# Minibinder substitutions against an AreA GATA-like protein

The target was the nitrogen regulatory protein areA GATA-like domain-containing protein from Dothideomycetes incertae sedis.

Target sequence: MSYPSTPIIPYLAPSSSKALFFSRLGWRQDDDWARELYREMKYEAVKGRARTSQNPDNLNPHARADPNVQPPYSSNQISETAMHSEIMNIFVLSQGRVREWFERGHYQNGPTQDNWIIRWLLWHVFRYRDNRNRRRSRSGSVMTGSEVDLDVGGPAVNNNAAGTGSSNTYYDPVRDA

Starting minibinder: QFFSFKNAKEAELFIQYLIRHYDDEEGSSSSSGSEAESEEREDEMDNLLEPLVIQLMRLQQAQ

This is the structural model for those sequences.
């Protein structure tokens, strides 16, 4: 299937607000038609979250090695490849007017496809669950300890090991030999 | 609040009913003023839907 190299409706970052999402699609938030369609589209994303977060094959290597990880998995426990595959799966399964709107965010980027509307929705439903869990943790406040610095801040960088992560023990003999 | 469905069709119908009727609570709030309230309502619906969707998927796999 051939899709344009840029989506018909311009990209919106997954972290964007619902108000901006509606505006970008040309929808008013007080329009019953748009609200119903949003709920239908969001339902497809909730199904995708369920499919993705229940399947241990989708765990990234770090989460896969952690015996305490249990479904449903959070977005930071799921590999990027699995998330992308689920975005494509949601697109393929979509039908009717939901599919018509998903197509407006679908595009070809070289050898890969992507869909920003589905990506926004999937990220959105994961983010809501993460926020809910954070609020519950604060309420219980028992599970937090010093690991609190998990603020994702600096992120990725920590590489599990931001400055040190390299477990540099895995020494490529290359050059050793 | 555990729901038990006999088959995937029954589960799907109930989920669609919930989705259709969630916004019937227009509430007096007129609500427009607060994004935090809107996000909290969405979070409540997602929290309600997730176990239902998981049950639906298990029923679909069992057929």
């Amino acid at each position: 299937m051939s899709y344009p190299s840029t989506p018909i409706i311009p990209y919106l970052a997954p972290s964007s607000s619902k108000a901006l999402f509606f505006s970008r699609l040309g929808w008013r938030q007080d329009d019953d038609w748009a609200r119903e369609l949003y709920r239908e589209m969001k339902y497809e994303a909730v199904k995708g979250r369920a499919r993705t977060s229940q399947n241990p094959d989708n765990l990234n290597p770090h989460a896969r090695a952690d015996p305490n990880v249990q479904p449903p998995y959070s977005s930071n426990q799921i590999s990027e490849t699995a998330m992308h595959s689920e975005i494509m799966n949601i697109f393929v399964l979509s039908q009717g007017r939901v599919r018509e709107w998903f197509e407006r965010g679908h595009y070809q980027n070289g050898p890969t496809q992507d869909n920003w509307i589905i990506r926004w929705l999937l990220w959105h439903v994961f983010r809501y669950r993460d926020n809910r869990n954070r609020r519950r943790s604060r309420s219980g406040s028992v599970m937090t300890g010093s690991e609190v610095d998990l603020d994702v801040g600096g992120p990725a960088v920590n590489n599990n090991a931001a400055g040190t992560g390299s477990s540099n023990t895995y020494y490529d003999p290359v050059r050793d030999a | 609040q555990f729901f038990s469905f006999k088959n995937a069709k029954e589960a799907e119908l109930f989920i669609q009913y919930l989705i259709r009727h969630y916004d019937d609570e227009e509430g007096s709030s007129s609500s427009s003023g607060s994004e935090a309230e809107s996000e909290e309502r969405e979070d409540e619906m997602d929290n309600l839907l997730e176990p239902l969707v998981i049950q639906l998927m298990r029923l679909q796999q069992a057929q």

All structures and outcomes here were computed, so a prediction rather than an assay decided each comparison.

## 1. Candidate I15L, Q16I, E42K

I15L, Q16I and E42K versus the starting design, the first reference: the predicted advantage went to the reference. The candidate could not be placed reliably on the target. In the binder's first helix, Ile15 had rested on target Tyr43, which Gln16 only grazed. In its second helix, Glu42 had formed salt bridges with target Lys18 and Lys42 and hydrogen bonds with Tyr38, His124 and Tyr128. A positive charge between two lysines was a plausible cause, though it was not tested alone.

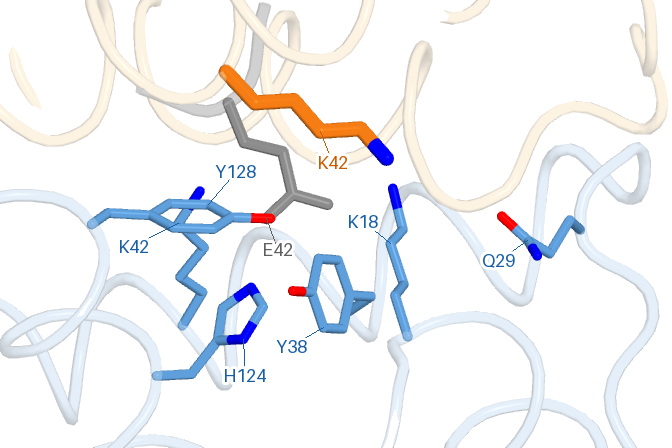
E42K overlaid on the reference pose near target Lys18, Tyr38, Lys42 and Tyr128, with the old side chain gray, the new one orange and target residues blue. The close-ups each come from a single predicted structure, whose polar contacts are dashed; the text counts only contacts that most of the models share.

## 2. Candidate I15V, D43S

Taken together, I15V and D43S appeared to disfavor predicted binding, and no dependable pose emerged. Valine offered less surface to target Tyr43, while neutral serine could not replace the salt bridge from binder Asp43, in the second helix, to target Arg132. Either change could have been responsible.

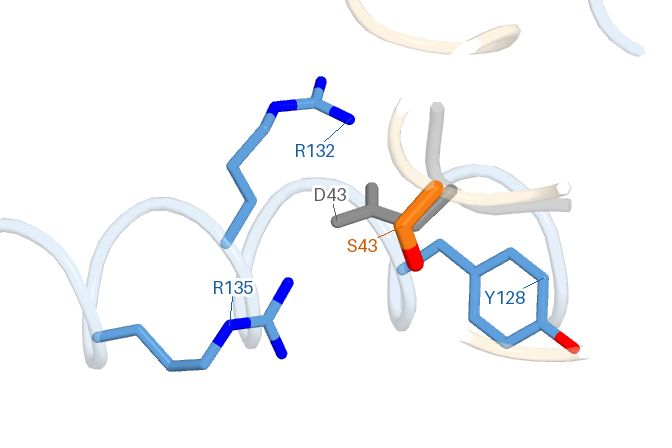
D43S overlaid on the reference pose near target Tyr128, Arg132 and Arg135.

## 3. Candidate S29A

Once S29A was introduced, the modelled interaction persisted essentially unaltered. Neither serine nor alanine at this binder loop position made lasting contact with the target. Binder Asn47 stopped packing against target Arg132, at no evident cost.

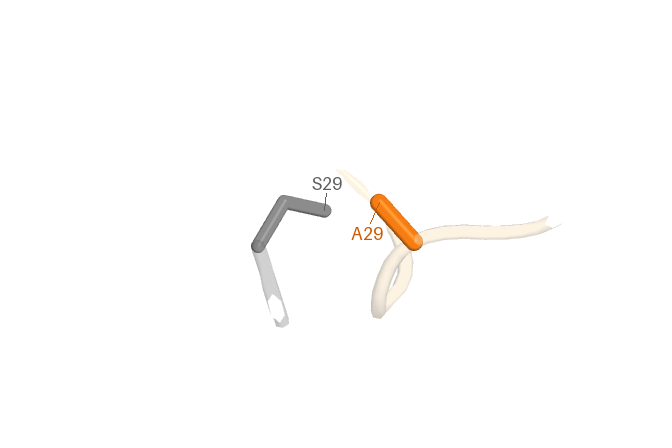
S29A with the old binder overlaid on the new pose and no target residue close enough to draw.

## 4. Candidate I15W

Predicted affinity after I15W was reduced. Binder Ile15 had lain against target Tyr43, and with tryptophan the binding mode became uncertain. The large indole ring probably did not fit a space that suited a medium-sized aliphatic side chain.

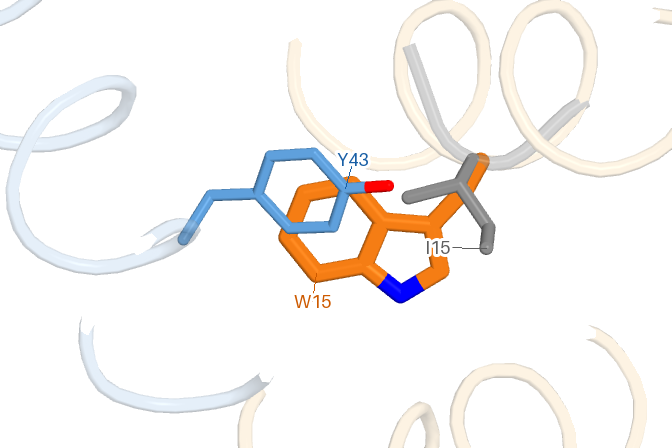
I15W overlaid on the reference pose beside target Tyr43.

## 5. Candidate N47W, E50Y

Once N47W and E50Y were introduced, the binder was predicted to be neither tighter nor weaker. In its second helix, Trp47 still packed on target Arg132 but lacked the asparagine's hydrogen bond. Tyr50 gave up the glutamate's salt bridges to target Arg49 and Arg129, instead lying against Val46, Arg49 and Ala50 and hydrogen bonding to Ser53 and Gln54. The new contacts may have offset the lost ones. Neither substitution was kept.

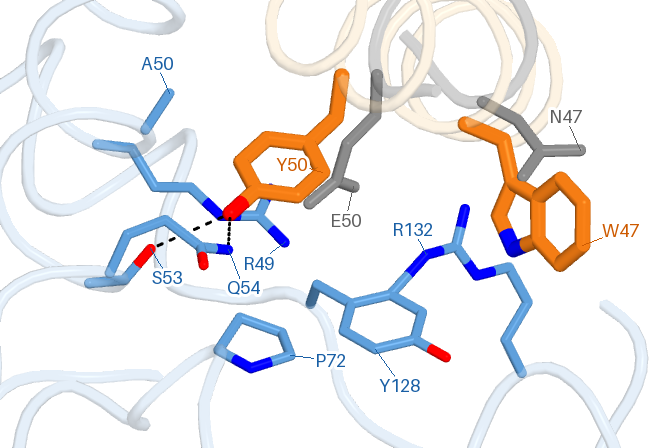
E50Y and N47W among target residues including Arg49, Ala50, Ser53, Gln54 and Arg132.

## 6. Candidate N7S, S32G

With N7S and S32G, computed binding came out about equal to the reference. Both binder positions lay in loops and had no persistent target contact before or after, which probably explained the tie.

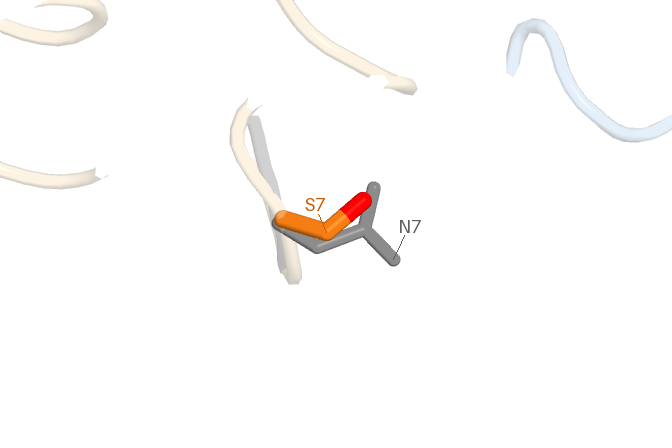
N7S with the old binder overlaid on the new pose and no target residue in drawing range.

## 7. Candidate I15L, I54L

I15L and I54L versus the reference: the candidate had a large predicted advantage. Binder Leu15 kept the contact with target Tyr43. In the second helix, Ile54 had only brushed target Ala50 and Gln54, whereas Leu54 settled against Gln54. Binder Asp46 switched its salt bridge from target Lys42 to Arg132, and binder Ile19 and Asp43 gained packing on target Glu40 and Tyr128, respectively.

Leucine branches farther from the backbone than isoleucine and favors helices more, which may have helped the binder seat itself. The two effects were not separated. Both substitutions were carried into the new reference.

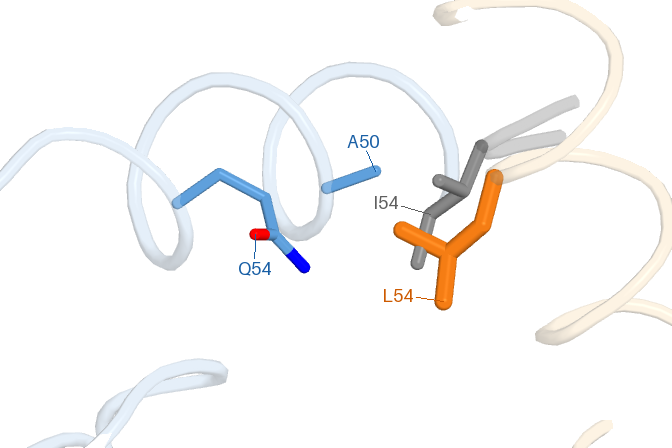
I54L beside target Ala50 and Gln54.

## 8. Candidate R41F

Taken on its own, R41F appeared to favor predicted binding, and the candidate became the reference. Position 41, in the binder's second helix, had no stable target contact with either side chain, so the effect was presumably indirect. Binder Glu39 gained a salt bridge to target Arg127, Met45 reached target Arg39, and Val53 reached target Tyr43. Binder Glu42 lost its hydrogen bonds to target His124 and Tyr128. Removing a positive charge may have suited this arginine-rich surface.

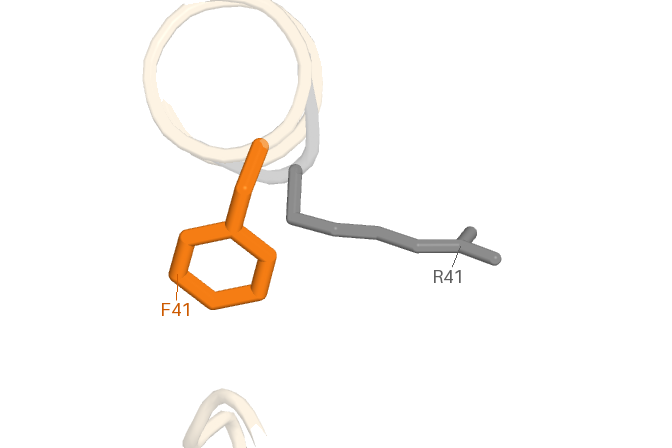
R41F, with no target residue near enough to draw.

## 9. Candidate S4N, L15I, Q16R

Once S4N, L15I and Q16R were introduced, the predicted interaction stayed about the same. Binder position 4 remained out of contact, and Ile15 packed on target Tyr43 as leucine had. Unlike the glutamine, binder Arg16 reached Tyr43 and formed a salt bridge with target Glu44, but it also came close to the like charge of Lys47. Binder Glu12 lost its bridge to that lysine, so gains and losses may have cancelled. The reference was retained.

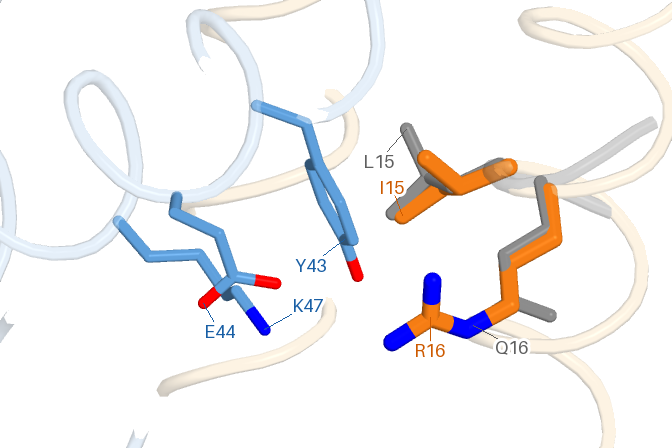
Q16R and L15I near target Tyr43, Glu44 and Lys47.

## 10. Candidate A36E, N47D

Expected affinity after A36E and N47D was reduced. Position 36, in the binder's second helix, was out of contact both times. Binder Asn47 had hydrogen bonded to target Arg132 and Arg136, whereas Asp47 made a salt bridge with Arg132 and no longer engaged Arg136. Binder Asp43 and Asp46 already paired with Arg132, so another acid may have added more crowding of charge than attraction. A36E could not be ruled out as a contributor.

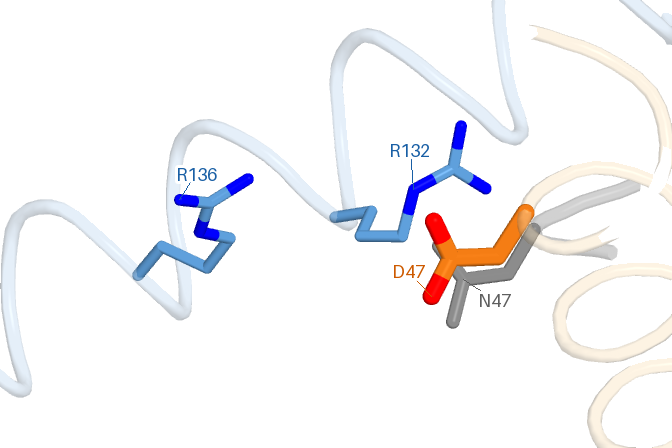
N47D beside target Arg132 and Arg136.

## 11. Candidate F3Y

With F3Y in place, the design was modelled as neither a tighter nor a weaker binder. This residue near the binder's N-terminus stayed clear of the target. Elsewhere, binder Asp23 released target Arg35 and Arg39, while binder Tyr22 and Asp24 took up contacts with Arg39, apparently an even exchange. The reference stood.

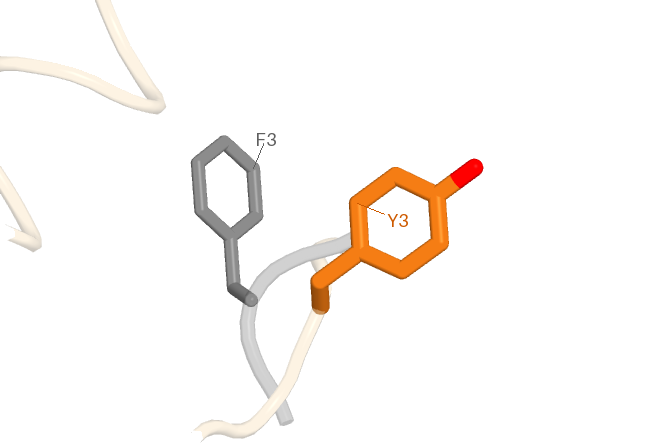
F3Y, with no target residue within drawing distance.

## 12. Candidate E26V, L49Y

With E26V and L49Y, predicted binding came out much weaker than for the reference, and the candidate had no trustworthy pose. Binder Glu26 had been a loop residue without a regular partner, while Leu49, in the second helix, had packed on target Val46. A bulky, polar-tipped tyrosine may have disrupted that small hydrophobic contact, although losing the loop's negative charge could also have mattered.

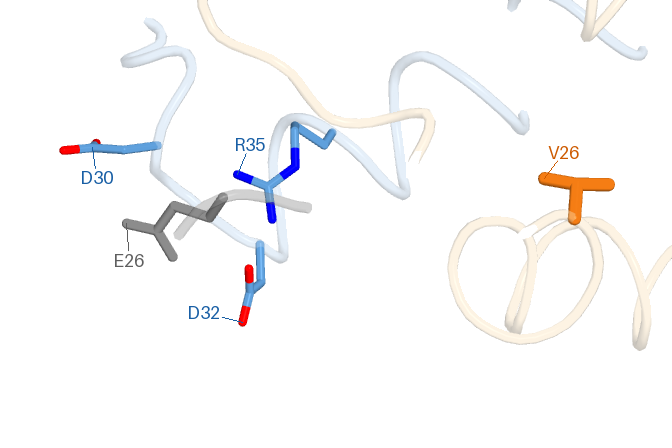
E26V overlaid on the reference pose near target Asp30, Asp32 and Arg35.

## 13. Candidate D43K, D46L, N47D

D43K, D46L and N47D versus the reference: the prediction favored the reference by a wide margin. No convincing complex was obtained. Binder Asp43 had bridged to target Arg132 and Arg135, Asp46 had bridged to Arg49 and Arg132, and Asn47 had hydrogen bonded to Arg132 and Arg136. Reversing one charge and removing another probably broke up this network, though the three substitutions could not be weighed separately.

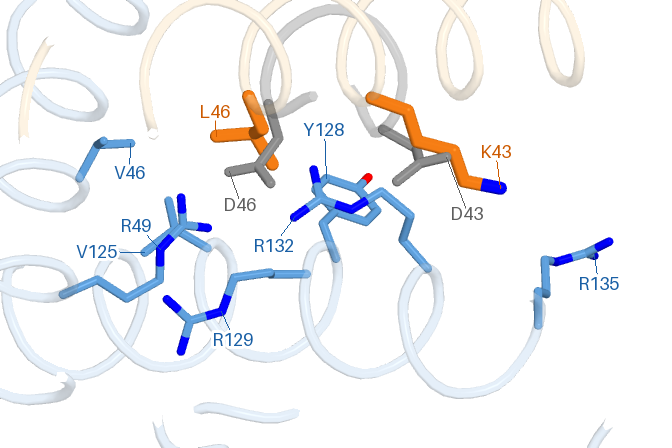
D46L and D43K near target residues including Arg49, Tyr128, Arg132 and Arg135.

## 14. Candidate F3Y, S4N, M57W

Taken together, F3Y, S4N and M57W appeared to favor computed binding, and all three passed into the new reference. Binder positions 3 and 4 still made no sustained contact. Late in the second helix, Met57 had touched only target Ala50, whereas Trp57 spread across Ala50, Arg51 and Gln54. The handover from binder Asp23 to Tyr22 and Asp24 recurred.

F3Y had tied alone and S4N had been part of another tie, so the tryptophan's broad face was the likeliest contributor. M57W was not tested by itself, however.

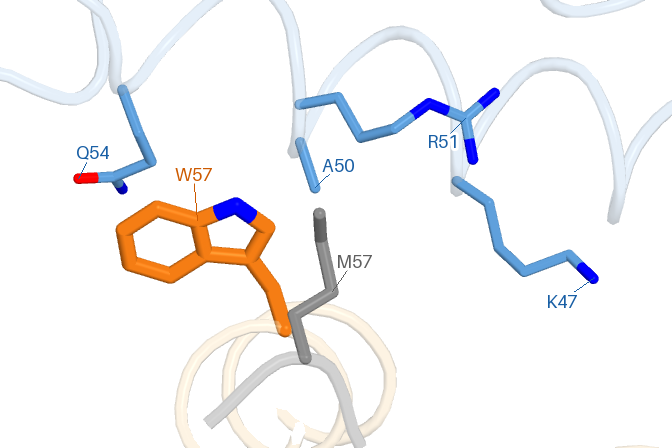
M57W beside target Lys47, Ala50, Arg51 and Gln54.

## 15. Candidate N47D, P51R

Once N47D and P51R were introduced, the modelled interaction weakened sharply. Binder Asp47 again traded hydrogen bonds to target Arg132 and Arg136 for a salt bridge with Arg132. Position 51 was out of contact as either residue, but the pose shifted, and binder Glu12 lost its hold on target Tyr43 and Lys47. Replacing a proline within the second helix may have altered its shape while adding an unhelpful positive charge. Each substitution's share remained unclear.

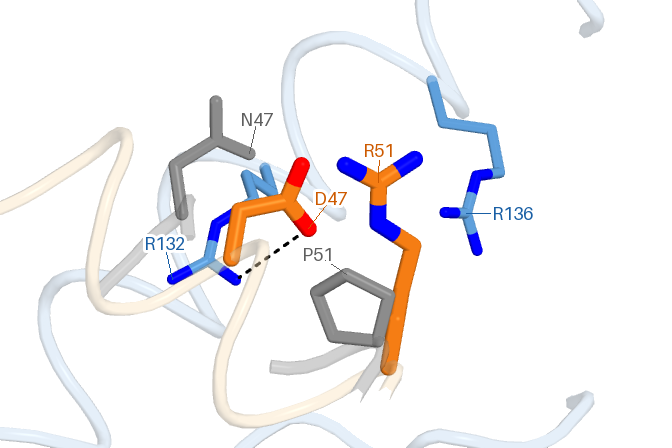
N47D and P51R, shown with target Arg132 and Arg136.

## 16. Candidate K9E, D43G

Predicted affinity after K9E and D43G was greatly reduced. Position 9, in the binder's first helix, did not engage the target with either charge. Binder Gly43 only skimmed target Tyr128, and the aspartate's salt bridges to Arg132 and Arg135 were gone. Glycine also tends to destabilize helices. D43G was the more probable cause, in line with the other candidates that lacked Asp43.

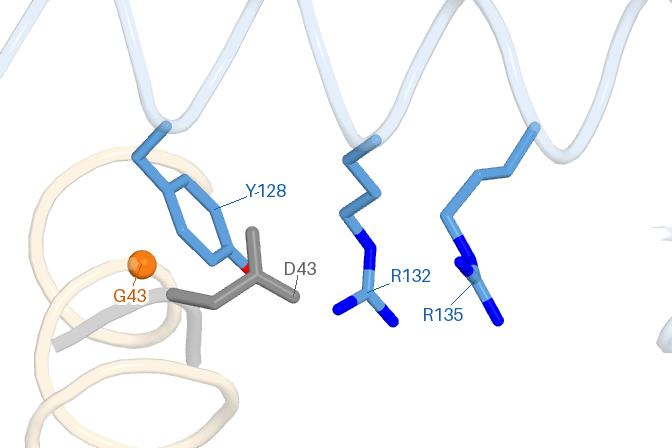
D43G near target Tyr128, Arg132 and Arg135.

## 17. Candidate S29A, S30G

Once S29A and S30G were introduced, the binder was expected to be neither tighter nor weaker. In its loop, Ser29 lost a marginal contact with target Arg35, and position 30 had none before or after. Binder Trp57 slipped off target Ala50 without an evident penalty. The reference was unchanged.

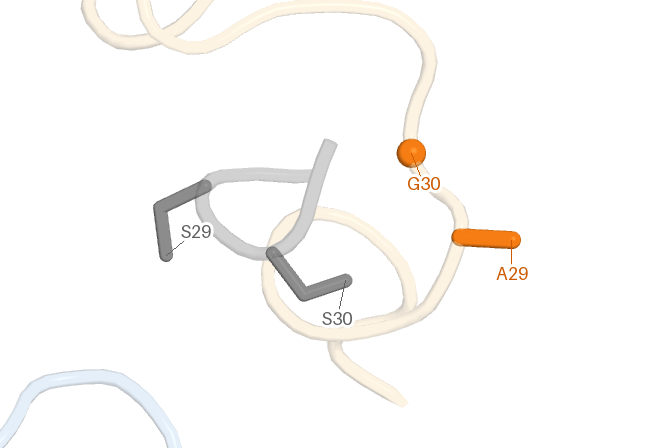
S29A and S30G with the old binder overlaid on the new pose and no target residue near enough to show.

## Final design and what the predictions favored

Candidate 14 was the best design overall, carrying F3Y, S4N, I15L, R41F, I54L and M57W. It was predicted to bind far better than the starting design, with a confidently modelled interface.

Final sequence: QFYNFKNAKEAELFLQYLIRHYDDEEGSSSSSGSEAESEEFEDEMDNLLEPLVLQLWRLQQAQ

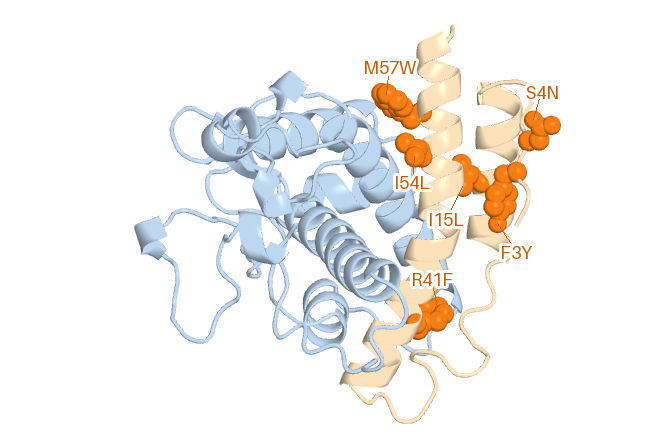
The final complex, with the target pale blue, the binder pale orange and side chains that differ from the start as orange spheres.

The predictions favored a binder whose acidic side chains matched the target's many basic ones. Binder Glu42 paired with target Lys18 and Lys42, while Asp43, Asp46 and Glu50 surrounded target Arg132 and also reached Arg135, Arg49 and Arg129, respectively. Binder Glu12, Asp24 and Glu39 added further salt bridges. Position 47 did well as neutral asparagine, bonding to target Arg132 and Arg136.

Hydrophobic packing carried the rest. Medium-sized aliphatic residues suited binder positions 15 and 19 against target Tyr43, and 49 and 53 against Val46. Binder Leu54 and Trp57 covered the target's Ala50, Arg51 and Gln54 patch, and phenylalanine was preferred to arginine at binder position 41. Small changes at binder loop positions 3, 7, 29, 30 and 32 made little difference.

The clearest thing to avoid was tryptophan at binder position 15. Predicted binding also fell whenever a candidate replaced Glu42, Asp43 or Asp46, or carried Asp47, Tyr49 or Arg51, although each of those changes came with other substitutions.